Notes on a nanobody against ATP synthase subunit delta

The target was ATP synthase subunit delta from Lachnospiraceae, possibly a single domain of it.

Target sequence: MTQTVINYAKVLYELQIPDEIVMEAETYFQNVPELGDALANPVIPLNEKYAVIEDLFTDQMKNFLKTVCKNGRMRQIREIFDVYQTYSKSQRNILQATLVYVTEPTEEQKEKFKVFLKERYGCRGVELKLLEDRELIGGFVLRAGEREFDWSIRGRIKQLEQKLIRR

Starting nanobody, numbered sequentially along the chain: QVQLQESGGGLVQAGGSLRLSCAASGSISITVDTTWYRQAPGKQREWVATMDFLDMTDYASSVEGRFTLSRDNAKNTVYLQMNSLKPEDTAVYYCNLETVRAEYWGQGTQVTVSS

Here is the predicted structure of the unmutated complex.
Amino acid sequence: MTQTVINYAKVLYELQIPDEIVMEAETYFQNVPELGDALANPVIPLNEKYAVIEDLFTDQMKNFLKTVCKNGRMRQIREIFDVYQTYSKSQRNILQATLVYVTEPTEEQKEKFKVFLKERYGCRGVELKLLEDRELIGGFVLRAGEREFDWSIRGRIKQLEQKLIRR
Amino acid sequence: QVQLQESGGGLVQAGGSLRLSCAASGSISITVDTTWYRQAPGKQREWVATMDFLDMTDYASSVEGRFTLSRDNAKNTVYLQMNSLKPEDTAVYYCNLETVRAEYWGQGTQVTVSS
């Protein structure tokens, strides 16, 4: 990840373009790899590259893409979008977490875990990555940042043993 | 803000059944754990059963198989169904609600099991 890529991603974020519009543009480059190759090709005149950008992208995106194109950075356009997505999420105070399971969680259970994390960390939103681990035997483990919350069958057995050890 | 109302206690003969209710008035998080404790005269308060916000339940060995927790989401109420009651179950039963930020206790409901 170069500093140049990071700088372009931050500029894109500061333009305050709606995410759906940025994602639409990103999808164009993902679905049509030839587009990025053509816009990166030094043999093609800049005015022809600009015409393609004008035809394919919204007013909000085209000036940014023209700037990337003019500065010879189109080979990195997908990486710029990837960094933008990560940077944008961090700026919007969205907590990323992993929910480890044996039986896939219901939508109700997912919402309860998200509310738990919002209340614990004071964040505006939560993105849950789901990870199956049959070695849990049952229940859930929730990982967020440096912390792990254990609602697995193993964890419940350990909690019961601790309750039985009374002095 | 939040007030707990326990109900369902009373006098019952050994072998009988009672259902205790723990109802919260006011706004409370959906990430609430509900725990029942009991305290007999002259004894320390002891843990009876817990239902966490994921509806997973744990029971003290002295009540396991006889007591069952359940939840009515429409009424925001947790129930403790007590079957096969014994004189040693005689106690004041307390409901405890615990959220990430706060803990609430009810005033208790008396359960008396006669032989």

Nothing here was measured experimentally; all structures and effects on binding are computational predictions.

The Y59P swap, in the binder's CDR2, reduced predicted affinity for the target. Neither the starting design nor this candidate had a reliable binding pose, so no contact could account for the drop. Proline removes a backbone NH and often fits poorly in a strand, which may have mattered. The starting sequence remained the working design.

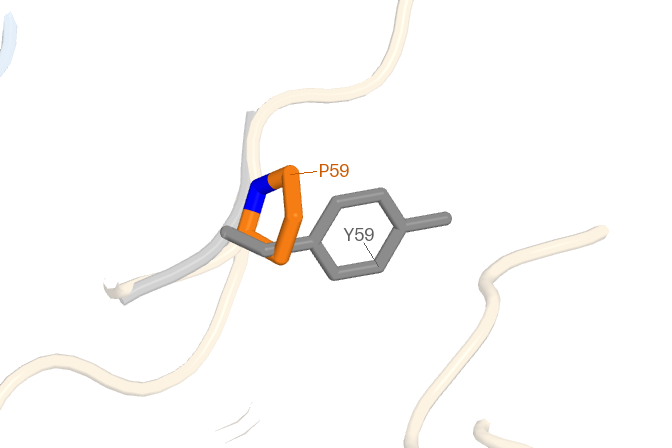
Y59P, with the old binder laid onto the new pose and no target residue near enough to draw; close-ups show the old side chain in gray, the new one in orange and target residues in blue. Here and below, any dashes link polar atoms that lie close in one sampled model; the description keeps to bonds found in a majority of the models.

With T31P applied in CDR1, binding to the target was presumably reduced. Proline would have restricted the loop's backbone, but the binder's placement was uncertain with either residue and the cause stayed open. The swap was dropped.

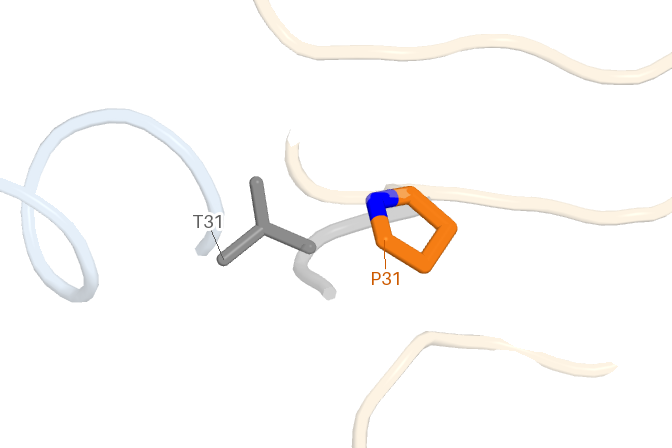
T31P, with the old binder laid onto the new pose and no target residue in range.

The F53Y swap in CDR2 compromised predicted affinity. It added a hydroxyl to the aromatic ring, a group that is costly to bury without a hydrogen-bond partner. With no dependable pose before or after, that explanation could not be checked. F53 stayed.

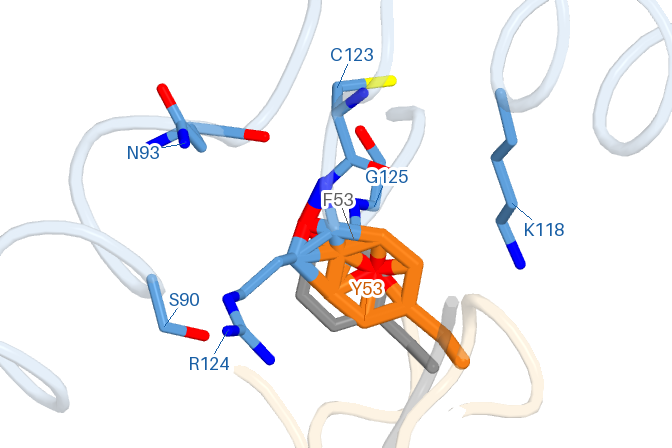
F53Y, with the old binder laid onto the new pose, beside target S90, N93, K118, C123, R124 and G125.

L54V, at the next CDR2 position, was likely a setback. Valine is shorter than leucine and branches closer to the backbone, so it offers less hydrophobic reach. The model still could not place the binder with confidence, and L54 was retained.

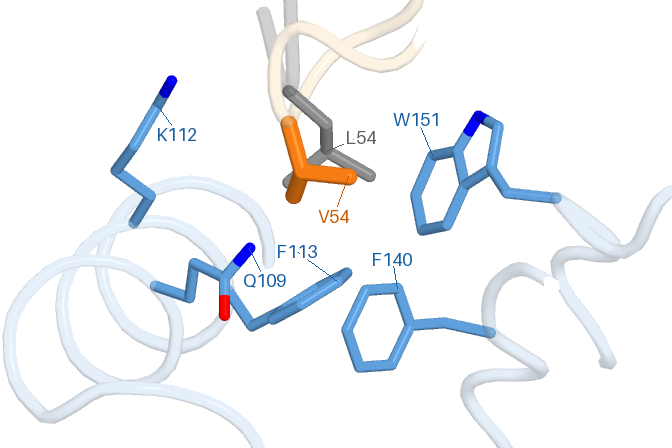
L54V with target Q109, K112, F113, F140 and W151.

S29V, in CDR1, was expected to weaken the complex with the target. A small polar side chain became a branched hydrophobic one, and the pose remained unresolved. The swap was not kept.

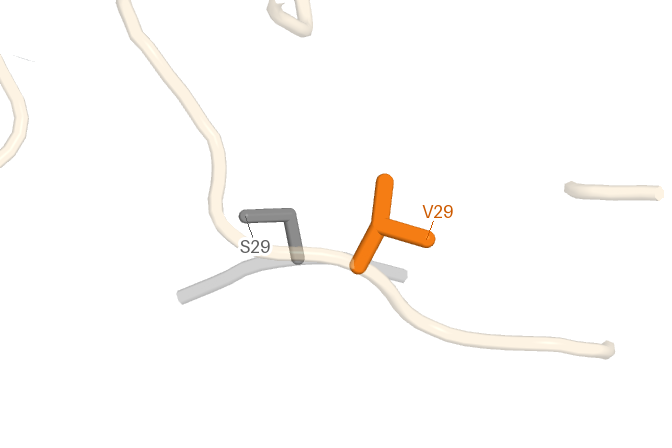
S29V, with the old binder laid onto the new pose and no target residue close enough to show.

For the S29A candidate, predicted binding was weaker than that of the working design. Alanine and valine both lack serine's hydroxyl, so the two results hinted that the loop benefited from a polar group here, although there were no trustworthy contacts to support this. The starting sequence still stood.

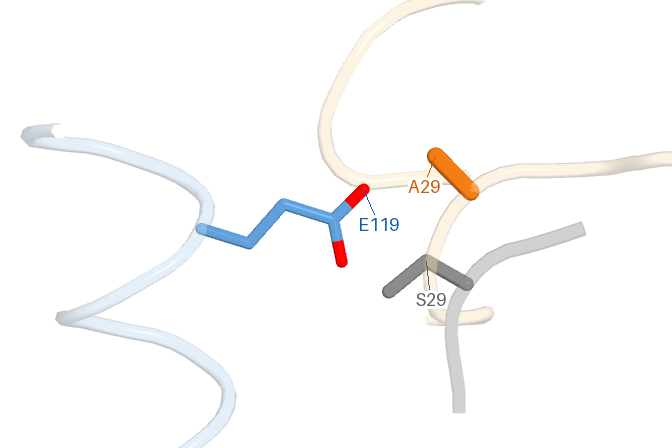
S29A, with the old binder laid onto the new pose, near target E119.

The T34V swap, at the end of CDR1, enhanced predicted affinity. The design now had a pose from which contacts could be read, yet V34 itself made no consistent contact with the target. Valine has nearly the shape of threonine, with a methyl in place of the hydroxyl, and this position usually faces into a nanobody's core. Better internal packing may therefore have steadied the binding loops. This candidate became the working design.

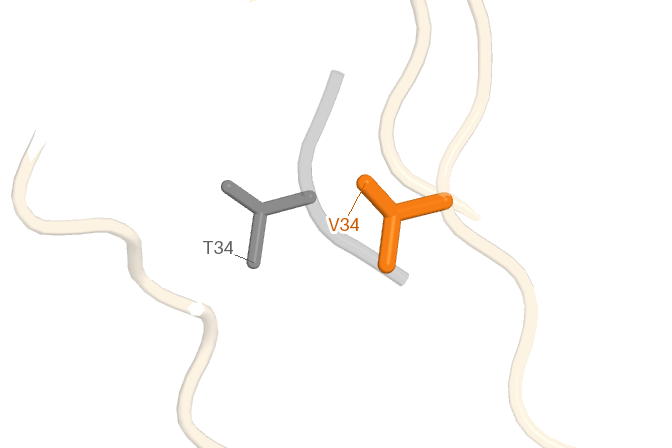
T34V, with no target residue near enough to draw.

With I30F applied in CDR1, binding was presumably enhanced. The binder's I30 had rested against target V115 and E119, with its backbone hydrogen-bonded to E119. F30 kept all of this and also reached K112 and F116, while the binder's V32 gained a contact with F116. The larger, flat ring probably covered more of the nonpolar face of this target helix, including the hydrocarbon part of the lysine. A hydrogen bond from binder T35 to target K163 was lost, but the net change was favorable and I30F was carried forward.

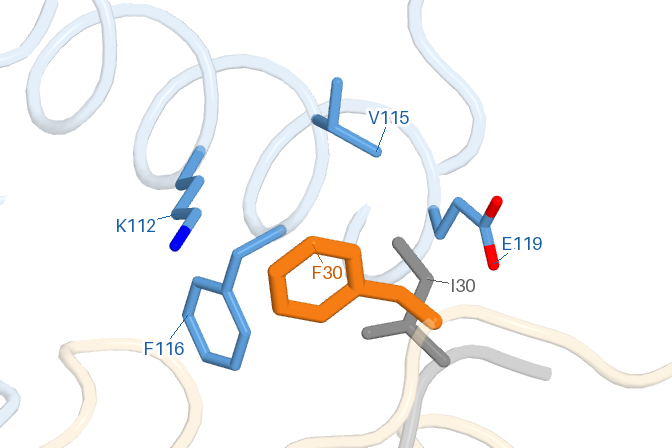
I30F with target K112, V115, F116 and E119.

The T50V swap in CDR2 severely compromised predicted affinity. T50 had lain against target K163, whereas V50 lay against L160. The binder's Y37 and R45 picked up contacts with target L164, and its D52 with R156. In exchange, binder D33 lost its salt bridge to K163, and F30 lost both its contact with K112 and its backbone hydrogen bond to E119. The same hydroxyl-to-methyl change that had helped at position 34 seemed here to shift the binder toward the target's leucines, at the cost of polar anchors. T50 was retained.

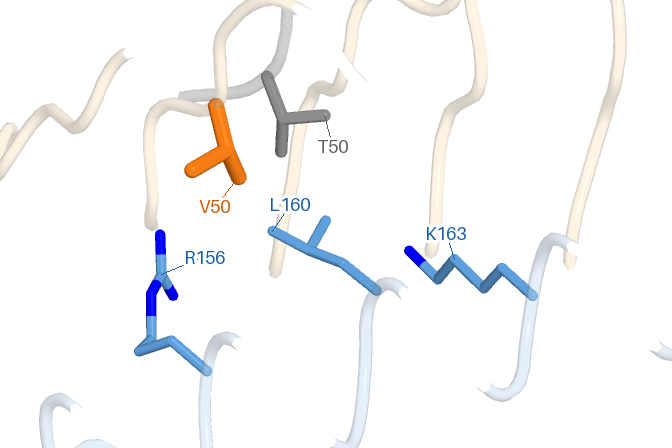
T50V with target R156, L160 and K163.

D52E/R101H, pairing a CDR2 swap with one in CDR3, was likely a major setback. The binder's D52 had only grazed target W151 and R156, and R101 had hydrogen-bonded to the backbone of target E119. The candidate had no reliable pose. Glutamate kept the charge but lengthened the side chain, while histidine gave up arginine's reach and most of its charge. Either could have been responsible, as they were not tried apart. Both were discarded.

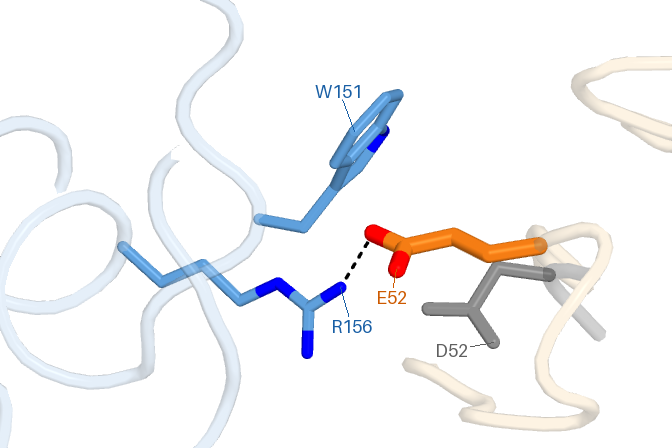
D52E, from the D52E/R101H candidate, with target W151 and R156.

F53M was expected to weaken the complex greatly. In the working design, this CDR2 phenylalanine nestled against target K112, F113 and W151 and made a backbone hydrogen bond to K112. With methionine, the binder could no longer be placed confidently. A flexible chain, though hydrophobic, was probably a poor replacement for a rigid ring among two aromatic neighbors. F53 stayed.

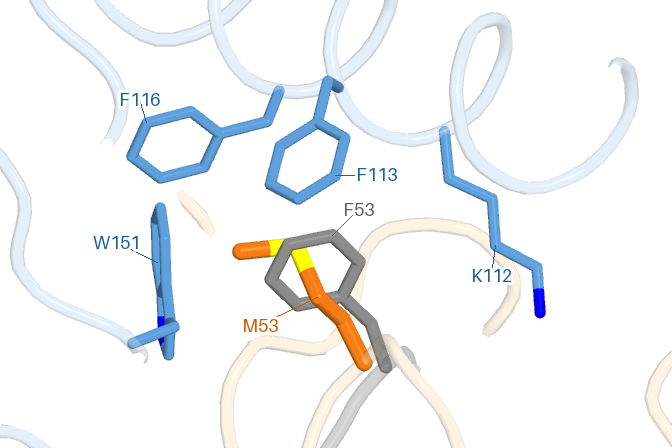
F53M, with the variant laid onto the earlier design's pose, beside target K112, F113, F116 and W151.

For the T35S candidate, changed at the edge of CDR1, predicted binding was far weaker than that of the working design. T35 had made only marginal contact with target K163, yet the pose became uncertain with serine. So light a contact did not explain so large a loss. Threonine's extra methyl may have supported the binder's own strand or held the hydroxyl in position. The swap was rejected.

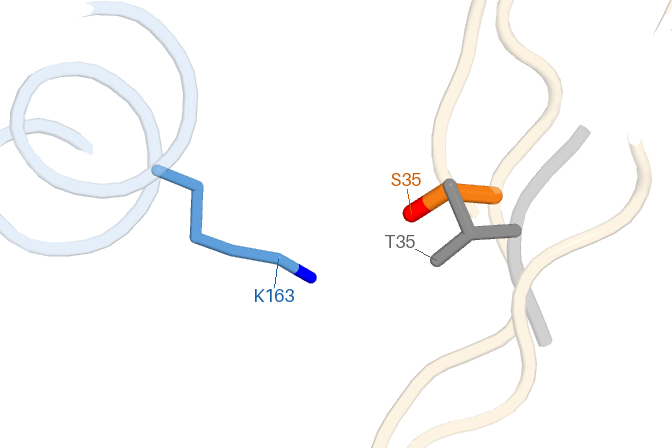
T35S with target K163.

The F53W swap in CDR2 sharply reduced predicted affinity. The ring of F53 had fitted against target K112, F113 and W151, and tryptophan left no dependable pose despite being aromatic too. Tyrosine, methionine and tryptophan had now all fared worse, although tyrosine was tried before there was a clear pose. Together they suggested a site matched to the size and shape of a plain phenyl ring. The working design was unchanged.

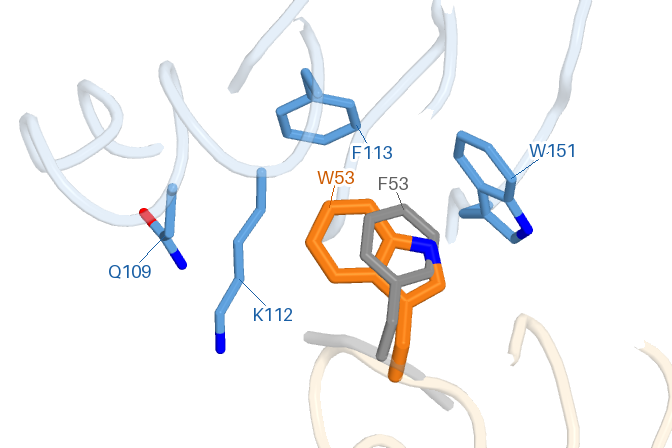
F53W with target Q109, K112, F113 and W151.

With M56W applied in CDR2, binding was presumably enhanced. Methionine and tryptophan both lay against target R156, so the partner stayed the same. An indole offers a broad, electron-rich face to an arginine, and a cation–π interaction or simply greater coverage could explain the gain. It came despite the loss of a salt bridge between binder D58 and the same R156. M56W joined T34V and I30F in the working design.

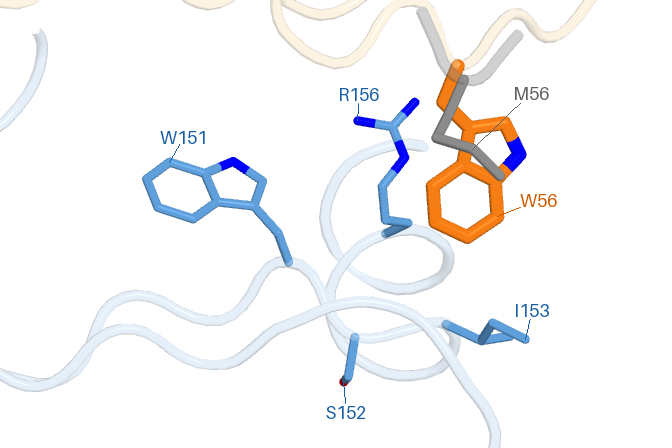
M56W with target W151, S152, I153 and R156.

The F30L/N96S pair, in CDR1 and CDR3 respectively, heavily compromised predicted affinity. The binder's F30 had spanned target K112, V115, F116 and E119, with a backbone hydrogen bond to E119, while N96 had just brushed target R166. No reliable pose survived. Position 30 had more contacts to lose, but this candidate alone could not separate the two swaps. Neither was kept.

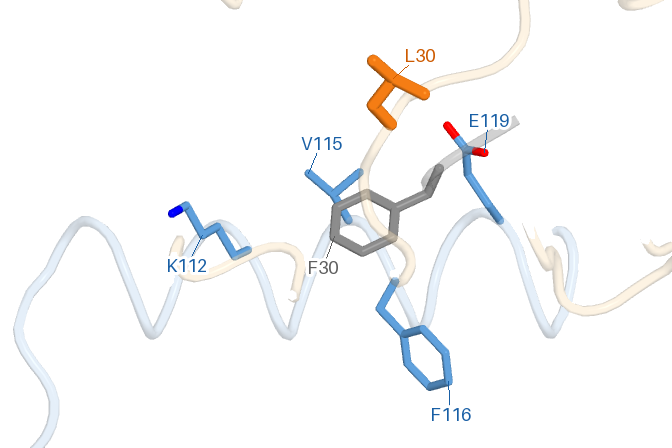
F30L, from the F30L/N96S candidate laid onto the earlier design's pose, with target K112, V115, F116 and E119.

F30L on its own was likely a major setback. Leucine held no stable contact with the target, and CDR1 appeared to rearrange: binder S29 hydrogen-bonded to target E119, and T31 moved against V115 and F116. Meanwhile, binder V32 lost its contact with F116, and framework W47 lost its contact with K163. F30L was thus enough for a large predicted loss without N96S. As both isoleucine and leucine had fared worse than phenylalanine, the ring seemed to matter beyond hydrophobicity alone. F30 was retained.

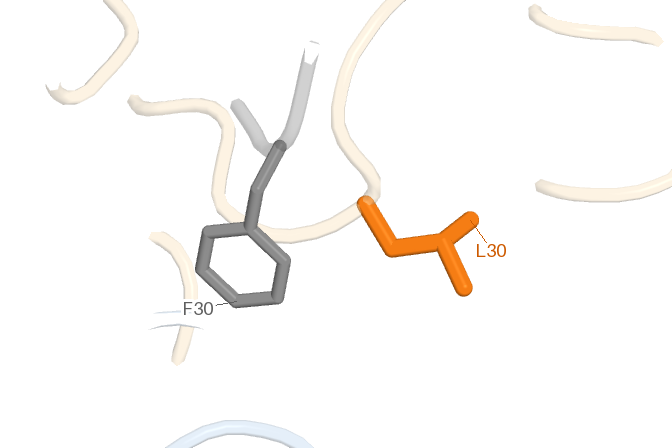
F30L alone, with the old binder laid onto the new pose and no target residue in range.

T35S, now tried in the design carrying W56, was expected to weaken the complex greatly. In this background the binder's T35 made a hydrogen bond to target K163. Serine has a hydroxyl that could in principle do the same, but the pose again became unreliable. The same result with and without that bond pointed to threonine's branched shape as the likely requirement. T35 stayed.

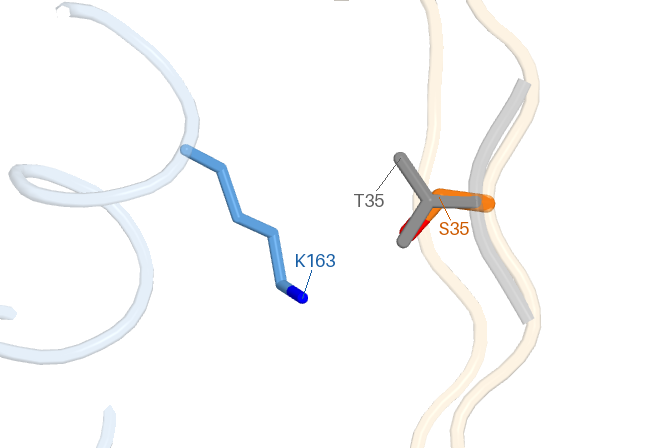
T35S, with the variant laid onto the earlier design's pose, beside target K163.

For the T31I/D58E candidate, changed in CDR1 and CDR2, predicted binding was stronger than that of the working design. Binder position 31 had no persistent target contact as either threonine or isoleucine, and position 58 lay against target L160 as either aspartate or glutamate. Elsewhere, a salt bridge from binder E98 to target K163 was lost. These contacts did not explain the gain. Glutamate's extra methylene might have suited the leucine, or isoleucine might have helped shape CDR1, but neither swap was tested alone. Both were kept.

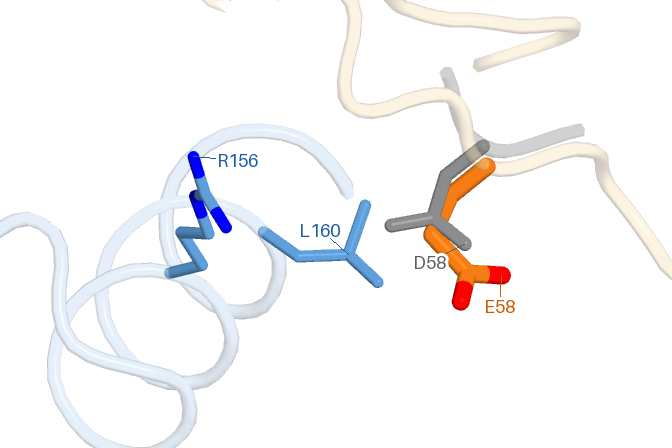
D58E, from the T31I/D58E candidate, with target R156 and L160.

That candidate was the best design overall, carrying I30F/T31I/T34V/M56W/D58E. Its predicted binding was far better than that of the start, and its interface was modelled with confidence.

Final sequence: QVQLQESGGGLVQAGGSLRLSCAASGSISFIVDVTWYRQAPGKQREWVATMDFLDWTEYASSVEGRFTLSRDNAKNTVYLQMNSLKPEDTAVYYCNLETVRAEYWGQGTQVTVSS

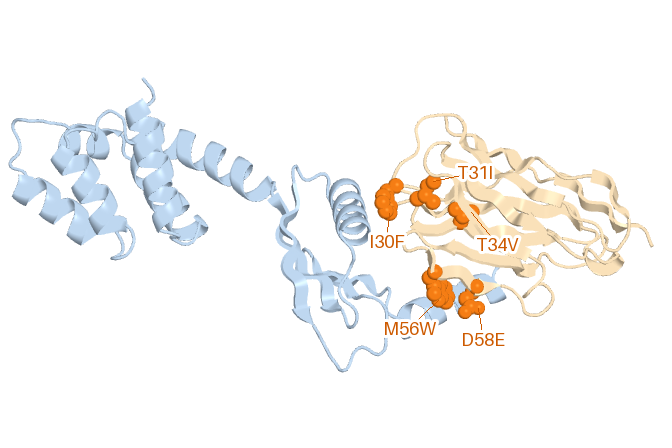
The whole final complex, with the target in pale blue, the binder in pale orange and the side chains that differ from the start as orange spheres.

On this target, the predictions favored hydrophobic cover for the helix bearing K112, F113, V115 and F116 and for the nearby F140 and W151. Phenylalanine was preferred at binder position 30, against K112, V115 and F116 with a backbone hydrogen bond to E119, and at position 53, against K112, F113 and W151 with a backbone hydrogen bond to K112. Binder L54 filled in against Q109, F113, F140 and W151, while V32 and V100 added cover for F116, the latter also reaching E119 and R120. Away from direct contact, valine was favored over threonine at binder position 34.

The rest of the site was rich in positive charge, and the final model met it with acidic, polar and aromatic side chains. Target R156 took binder W56 and a salt bridge from D52. Target K163 took a salt bridge from D33, a hydrogen bond from T35 and a contact from T50. Binder D55 paired with target K112 and E103 with R166, though binder R71 left a like charge near K112. The framework contributed too, with W47 joining CDR2's E58 over target L160 and also covering L164, Y37 against R166, and Q44 and R45 hydrogen-bonding to R167. Many of these residues were never varied, so their roles rested on the modelled structure alone.

The predictions argued against aliphatic residues at binder position 30, any of the tested replacements for F53, serine at 35, valine at 50 and the D52E/R101H pair. With less structural support, they also disfavored proline at 31 or 59, alanine or valine at 29, and valine at 54. Overall they favored well-fitted aromatic rings at 30, 53 and 56, with the threonines and aspartate facing target K163 left in place.